The target is a rhodanese domain-containing protein from unclassified Candidatus Epulonipiscium.

Target sequence: MNYNEGELDISLEDMYKLEHTSYILLDIRSSISFNLSNIEGSINIPKDKIDNRINELLKDKLIIVYCTIGIFAKDVTKKLRKHGYEASNLTNGYSGWLVKKFKE

Starting minibinder: QSLLEKYLDLQKELVKAGSSLETIVKILSKRLGGKITRKLKKMAKKAKKEGKEEEVKDEVLNIAMKHMYKILIKEKENQ

This is the structural model for those sequences.
Amino acid sequence: MNYNEGELDISLEDMYKLEHTSYILLDIRSSISFNLSNIEGSINIPKDKIDNRINELLKDKLIIVYCTIGIFAKDVTKKLRKHGYEASNLTNGYSGWLVKKFKE
Amino acid sequence: QSLLEKYLDLQKELVKAGSSLETIVKILSKRLGGKITRKLKKMAKKAKKEGKEEEVKDEVLNIAMKHMYKILIKEKENQ
């Protein structure tokens, strides 16, 4: 279901069911936004730098891509899949993760 | 309506409404206070003049959602 062309998304709940060493969190927000606050353990490649830095990503791990609310990460997810990466878009992005942290 | 519900409603509305910077700023102006919306409108106007609307969309969202989150945290701290 999550990998058909219309369903690029993975939920935060499903992400947490994965072994944490099996995926990489990719933050595509600006470096300023990332440096101020981010999801712990994520790496940052701003969206406009993806083409130049795509080779920094590992092909043997799921790349879970996030932006602020989950809208703009879908295009990057599709681009990664086109280049042979296993990739998914984190539903609701950084904003969804903030809600989880608020509730803790 | 609680502040958390307002946060989630805003998040849902923005996700559902899609992608134009003008639409994003319109929704945010309706939901947020005057001072922050004035800042976001200024960013959007500058981005339009410079042809950089796509580049600033997510930053506008990040500023807005973090603004809402700070209000949530402050309320929780104050009970």
């Amino acid at each position: 279901m999550n990998y058909n062309e219309g369903e690029l998304d993975i939920s935060l709940e499903d992400m947490y069911k994965l072994e944490h060493t099996s995926y990489i969190l990719l933050d595509i927000r600006s470096s300023i936004s990332f440096n101020l606050s981010n999801i712990e353990g994520s790496i940052n490649i701003p969206k406009d730098k993806i083409d130049n830095r795509i080779n920094e990503l590992l092909k043997d791990k799921l790349i879970i891509v996030y932006c602020t609310i989950g809208i703009f990460a879908k295009d990057v997810t599709k681009k990664l899949r086109k280049h042979g990466y296993e990739a998914s878009n984190l539903t609701n992005g950084y904003s969804g993760w903030l809600v989880k942290k608020f509730k803790e | 309506q609680s502040l958390l519900e307002k946060y989630l409603d805003l998040q849902k509305e923005l996700v559902k409404a899609g992608s134009s910077l003008e639409t994003i700023v319109k929704i945010l102006s309706k939901r947020l206070g005057g001072k922050i919306t004035r800042k976001l409108k200024k960013m959007a106007k500058k981005a339009k003049k410079e042809g950089k609307e796509e580049e600033v969309k997510d930053e506008v969202l990040n500023i807005a959602m973090k603004h809402m989150y700070k209000i949530l945290i402050k309320e929780k701290e104050n009970q």

All structures and binding effects described here were predicted by a model, and none was measured in an experiment.

With Leu4Met and Asp58Glu, the binder was predicted to hold the target far less firmly than the starting design, which served as the template. On helix 1, Met4 kept the leucine's contact with target Phe102 and added Val99. On helix 4, Glu58 still hydrogen-bonded to target Thr68, but gave up the aspartate's packing there and the bond from its own backbone. The longer acid may have fitted poorly, although the two changes were not separated.

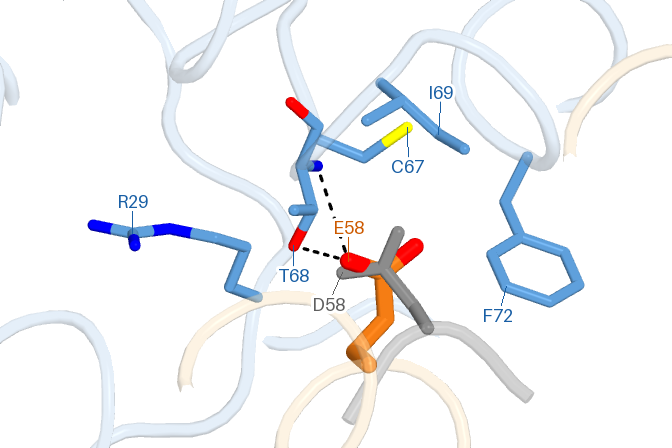
Asp58Glu, with the old side chain in gray, the new one in orange, and target residues including Thr68 and Phe72 in blue. Only one of the repeated predictions is pictured each time, with dashes for its possible hydrogen bonds; some don't hold up in repeat predictions, and the text doesn't count them.

For Leu14Met with Tyr69His, the predicted verdict on binding was strongly unfavorable. Leu14 on helix 1 had grazed target Ile69 and Ile71, whereas methionine found no lasting partner. His69 on helix 4 still lay against target Leu98 and Phe102, but a smaller, more polar ring probably covered these greasy residues less well. Binder Tyr7 also lost its hydrogen bonds to target Ser95.

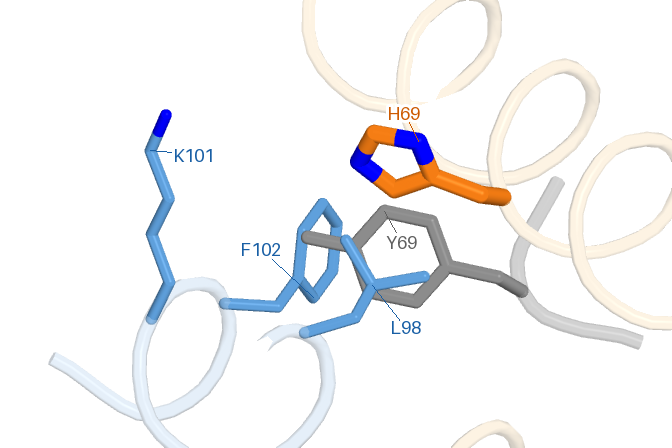
Tyr69His beside target Leu98, Lys101 and Phe102.

Put simply, Gly18Leu plus Glu59Thr made the modelled binder stick much less tightly. Leu18 reached target Ile71 and Phe72, where glycine had only skimmed Ile71. Thr59 on helix 4 brushed target Ser30, while glutamate had made no stable contact. These gains did not explain the loss, though glycine allows backbone shapes that leucine resists, and the loop at position 18 may have needed one.

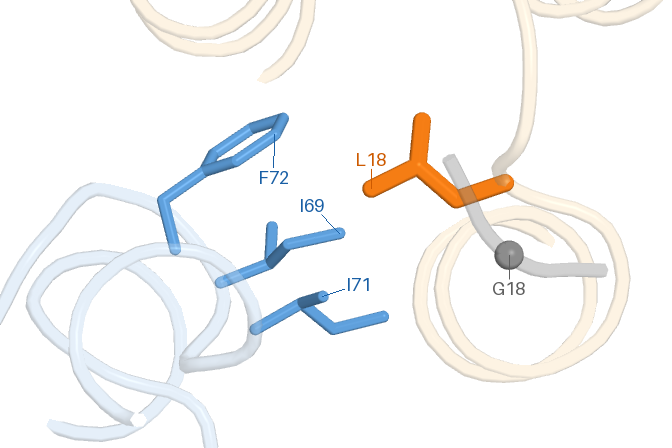
Gly18Leu with target Ile69, Ile71 and Phe72.

Lys57Gln and Leu72Phe, both on helix 4, left a far weaker binder in the prediction. Gln57 rested against target Phe72 as the lysine had, and the binder's new phenylalanine met target Phe102 as the leucine had. With the partners unchanged, the contacts offered no explanation.

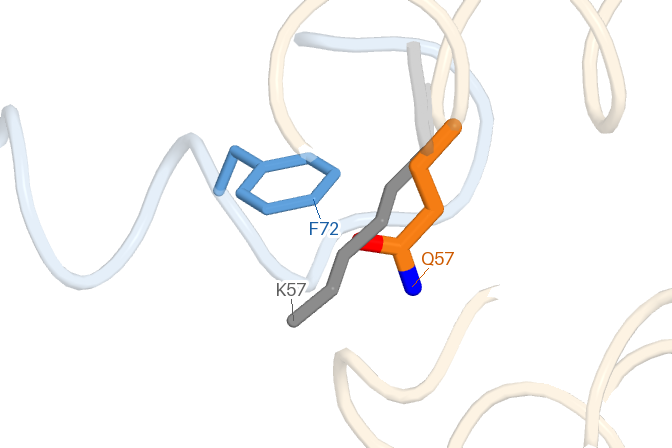
Lys57Gln next to target Phe72.

The computed affinity of the Asn62His and Ile73Leu mutant came out far behind the template's. Asn62 on helix 4 had hydrogen-bonded to target Arg29 and Ser33 while leaning on Thr68. Histidine kept the Arg29 bond, but left Thr68 and merely pressed against Ser33, suggesting that a ring suited this polar site less well than a compact amide. Binder position 73 stayed at the fringe of target Phe102.

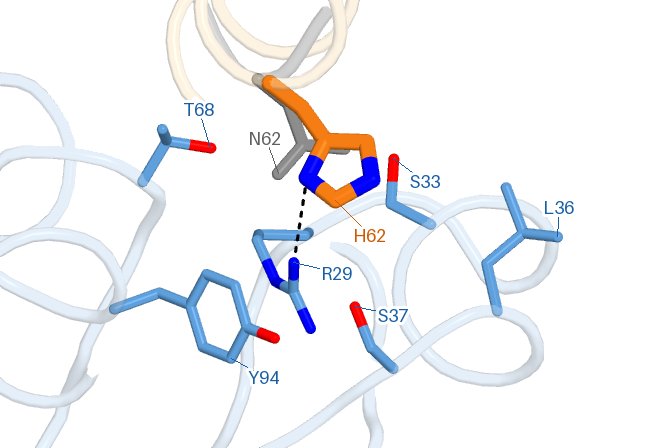
Asn62His among target residues including Arg29, Ser33 and Thr68.

Next came Lys57Leu with Glu59Asp, and predicted binding was enhanced. Asp59 hydrogen-bonded to target Ser30 and Ser33, which the longer glutamate had not engaged. Leu57 took over the lysine's contact with target Phe72, offering the ring an uncharged surface, while binder Leu61 lost touch with it. The new bonds were a plausible source of the gain, but either change could have contributed. This mutant became the template.

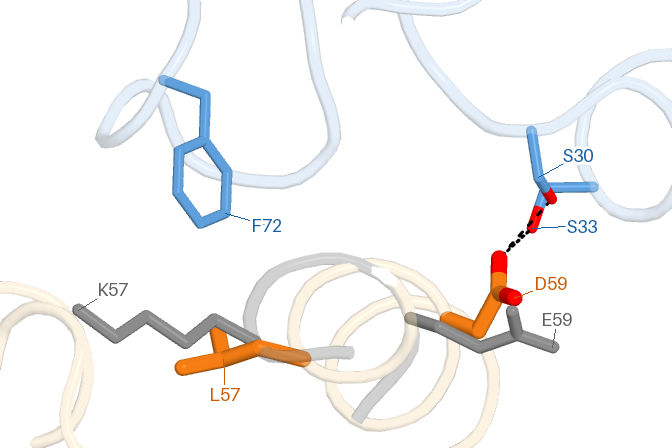
Glu59Asp and Lys57Leu with target Ser30, Ser33 and Phe72.

With Gly18Asp and Asp58Met, the binder was expected to grip much less firmly than the new template. Asp18 lost the loop's faint contact with target Ile71. Met58 lay against target Lys47 and Phe72, but the aspartate's hydrogen bonds to Thr68 were gone. So were the bonds from binder Asp59 to target Ser33 and from binder Lys66 to target Ser37, as though the polar network along helix 4 had loosened.

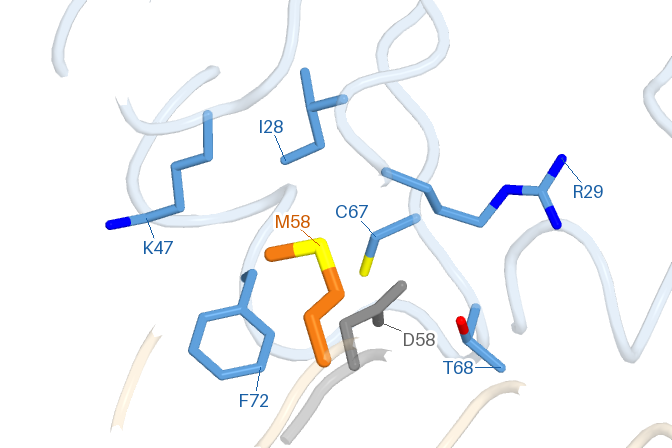
Asp58Met near target Lys47, Thr68 and Phe72.

For Asp59His together with Asn62Glu, the computed verdict was heavily unfavorable. Glu62 turned the asparagine's hydrogen bond with target Arg29 into a salt bridge and still bonded to Ser33. His59, however, traded the aspartate's serine bonds for a glancing contact with target Ser30, and binder Asp58 let go of the target Thr68 backbone. The salt bridge apparently could not make up for this.

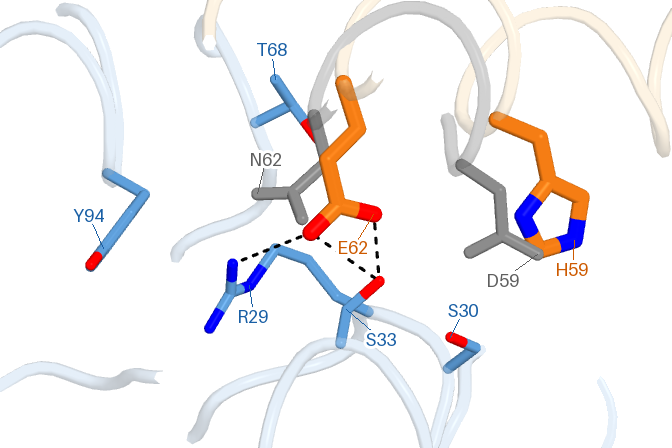
Asn62Glu and Asp59His with target Arg29, Ser30, Ser33 and Thr68.

In short, Tyr7Ile and Asn62Leu made the binder stick far less tightly in the model. The mutant could not be placed reliably on the target, so its contacts were unknown. Tyr7 had hydrogen-bonded to target Ser95, and Asn62 to target Arg29 and Ser33. Hydrocarbon side chains cannot make such bonds, so both helices may have lost an anchor at once.

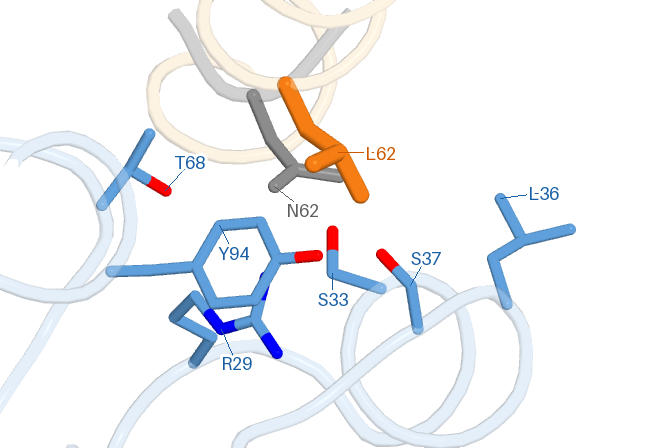
Asn62Leu shown with target Arg29, Ser33 and their neighbors.

Glu54Ser with Asp58Glu produced a weaker predicted binder. Position 54 on helix 4 exchanged contact with target Phe72 for a hydrogen bond to Lys47. Glu58 kept the aspartate's hydrogen bonds to target Thr68 and also reached Arg29, so its contacts showed no obvious fault. Still, glutamate here had now fared poorly alongside different changes, hinting that side-chain length mattered.

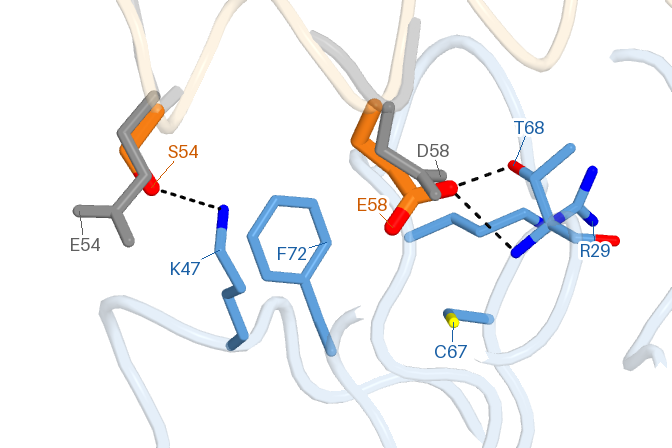
Asp58Glu and Glu54Ser with target Arg29, Lys47, Thr68 and Phe72.

Set against the template, the predicted affinity of the Leu14Ile and Leu57Ala mutant came out about even. Ile14 settled against target Ile69, which leucine had only grazed, and Ala57 still reached target Phe72. Binder Ser19 also met that ring, while binder Tyr7 and Met65 each lost an interaction with target Ser95. Gains and losses may have cancelled, and the template was kept.

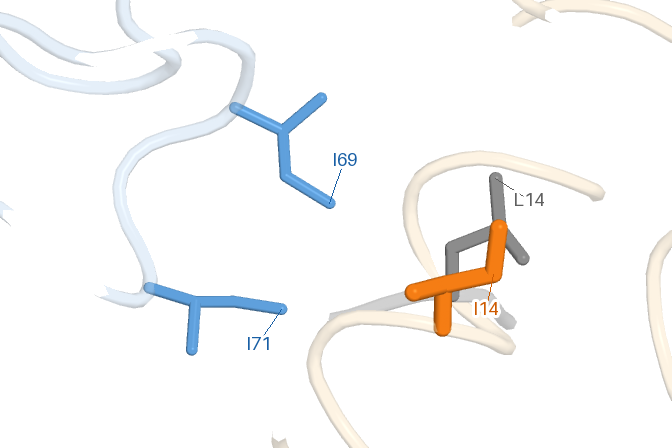
Leu14Ile beside target Ile69 and Ile71.

When Asp58Lys and Lys76Arg were examined, predicted binding was greatly diminished, and no trustworthy arrangement of the complex emerged. Arginine was a conservative replacement for Lys76, which had met target Phe102 from the end of helix 4. Lys58 seemed the likelier cause, since it removed the carboxylate that bonded to target Thr68 and reversed the charge near target Arg29 and Lys47.

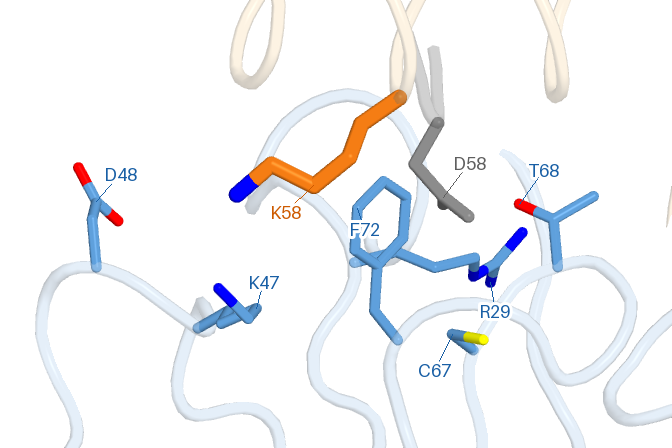
Asp58Lys shown with target Arg29, Lys47, Thr68 and Phe72.

With Gln11Arg and Leu72Met, the binder was predicted to hold the target more firmly. Arg11 on helix 1 preserved the glutamine's contact with target Asn92 and hydrogen bond to Ser95, and its longer chain also reached Ile69. Met72 stayed against target Phe102, while binder Tyr7 lost its bond to the target Ser95 side chain. Arginine's reach or methionine's flexibility may have improved the fit, and both were carried into the template.

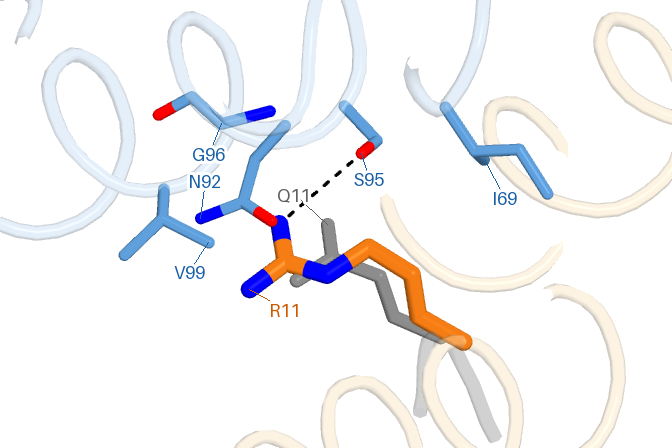
Gln11Arg with target Ile69, Asn92 and Ser95.

Looking at Leu4Glu and Leu57Glu, the modelled verdict was unfavorable. Glu4 gained a salt bridge to target Lys103 and stayed on Phe102, but lost Val99. Glu57 remained against target Phe72, while binder Glu54 lost both that ring and its salt bridge to target Lys47. Putting charges against hydrophobic surfaces probably cost more than the new ion pair returned.

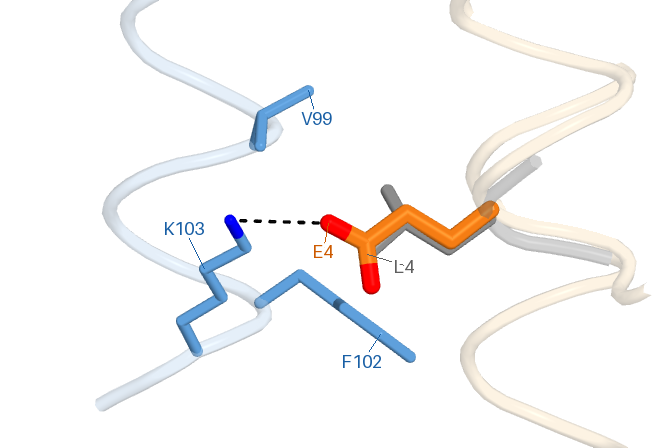
Leu4Glu beside target Val99, Phe102 and Lys103.

Put plainly, Leu4Tyr and Asp58Gly made the binder's computed hold much looser. Tyr4 covered target Val99 and Phe102 as leucine had. Gly58, lacking a side chain, lost the hydrogen bonds to target Thr68 and scarcely reached it or Phe72. That loss, plus glycine's tendency to destabilize helices, was the likelier explanation. Binder Arg11 also lost its bond to target Ser95.

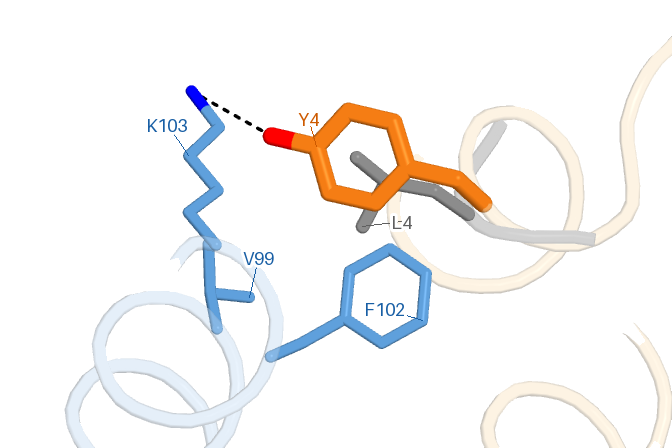
Leu4Tyr beside target Val99, Phe102 and Lys103.

Glu55Asp and Tyr69Glu left a binder predicted to be far weaker. Shortening Glu55 on helix 4 removed a close approach to the like-charged target Asp48, which might have been expected to help. But Glu69 kept only target Leu98, losing the tyrosine's contact with Phe102. As with histidine earlier, this suggested that the patch preferred a large, less polar ring.

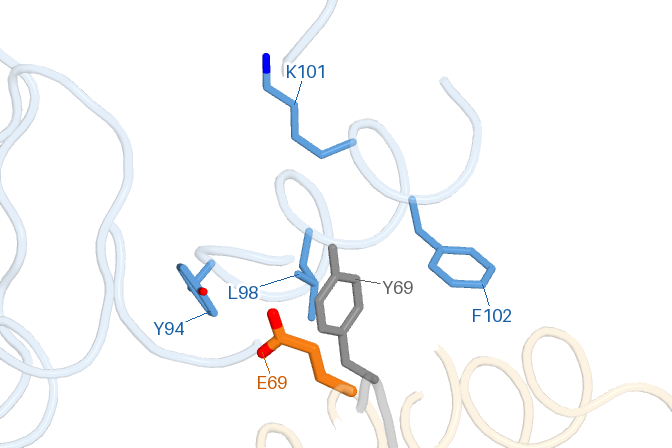
Tyr69Glu with target Tyr94, Leu98, Lys101 and Phe102.

The modelled affinity of the Tyr7Gln and Met65Phe mutant fell far behind the template's. Tyr7 had bonded to the target Ser95 backbone and lain against Ser95 and Val99, whereas glutamine hardly reached either. Phe65 on helix 4 kept the methionine's contact with target Ser95 and added Ile69, but binder Leu4 came off target Phe102. Losing the tyrosine, or adding bulk at position 65, may have unsettled helix 1.

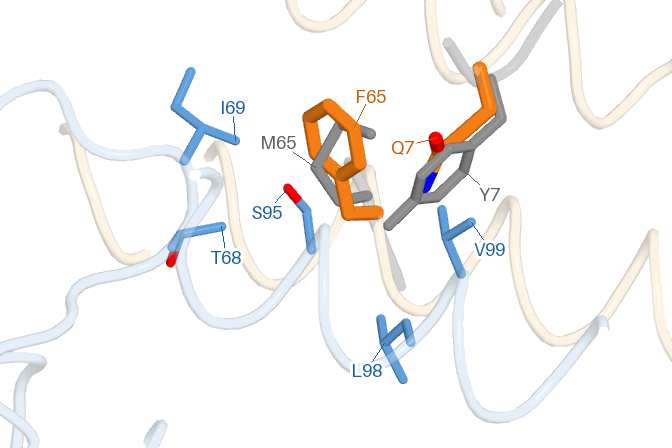
Met65Phe and Tyr7Gln with target Ile69, Ser95 and Val99.

The best design overall carried Gln11Arg, Lys57Leu, Glu59Asp and Leu72Met. It was predicted to bind far better than the start, with a confidently modelled interface.

Final sequence: QSLLEKYLDLRKELVKAGSSLETIVKILSKRLGGKITRKLKKMAKKAKKEGKEEEVLDDVLNIAMKHMYKIMIKEKENQ

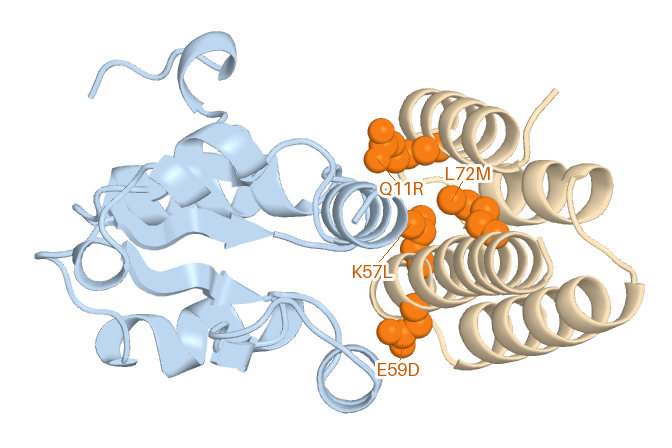
The final complex, with the target in pale blue, the binder in pale orange and the changed side chains as orange spheres.

Taken together, the predictions favored short polar side chains at the center of helix 4: Asp58 for target Thr68, Asp59 for target Ser30 and Ser33, and Asn62 for target Arg29 and Ser33. Around these they favored hydrophobic cover, with binder Leu4, Tyr69, Met72 and Ile73 over the target's Leu98, Val99 and Phe102 patch. Binder Leu57 suited target Phe72, although alanine was tolerated there alongside Leu14Ile. On helix 1, they favored large side chains that both pack and hydrogen-bond, namely Tyr7 and Arg11 around target Ser95.

Because the changes came in pairs, these preferences remain inferences. Even so, every mutant that replaced binder Leu4, Tyr7, Gly18, Asp58, Asn62 or Tyr69 was predicted to bind worse. The predictions argued against lengthening, removing or reversing the acid at position 58, replacing the loop glycine, or setting charges against the hydrophobic patch, and a new salt bridge did not rescue a mutant that lost existing hydrogen bonds or packing.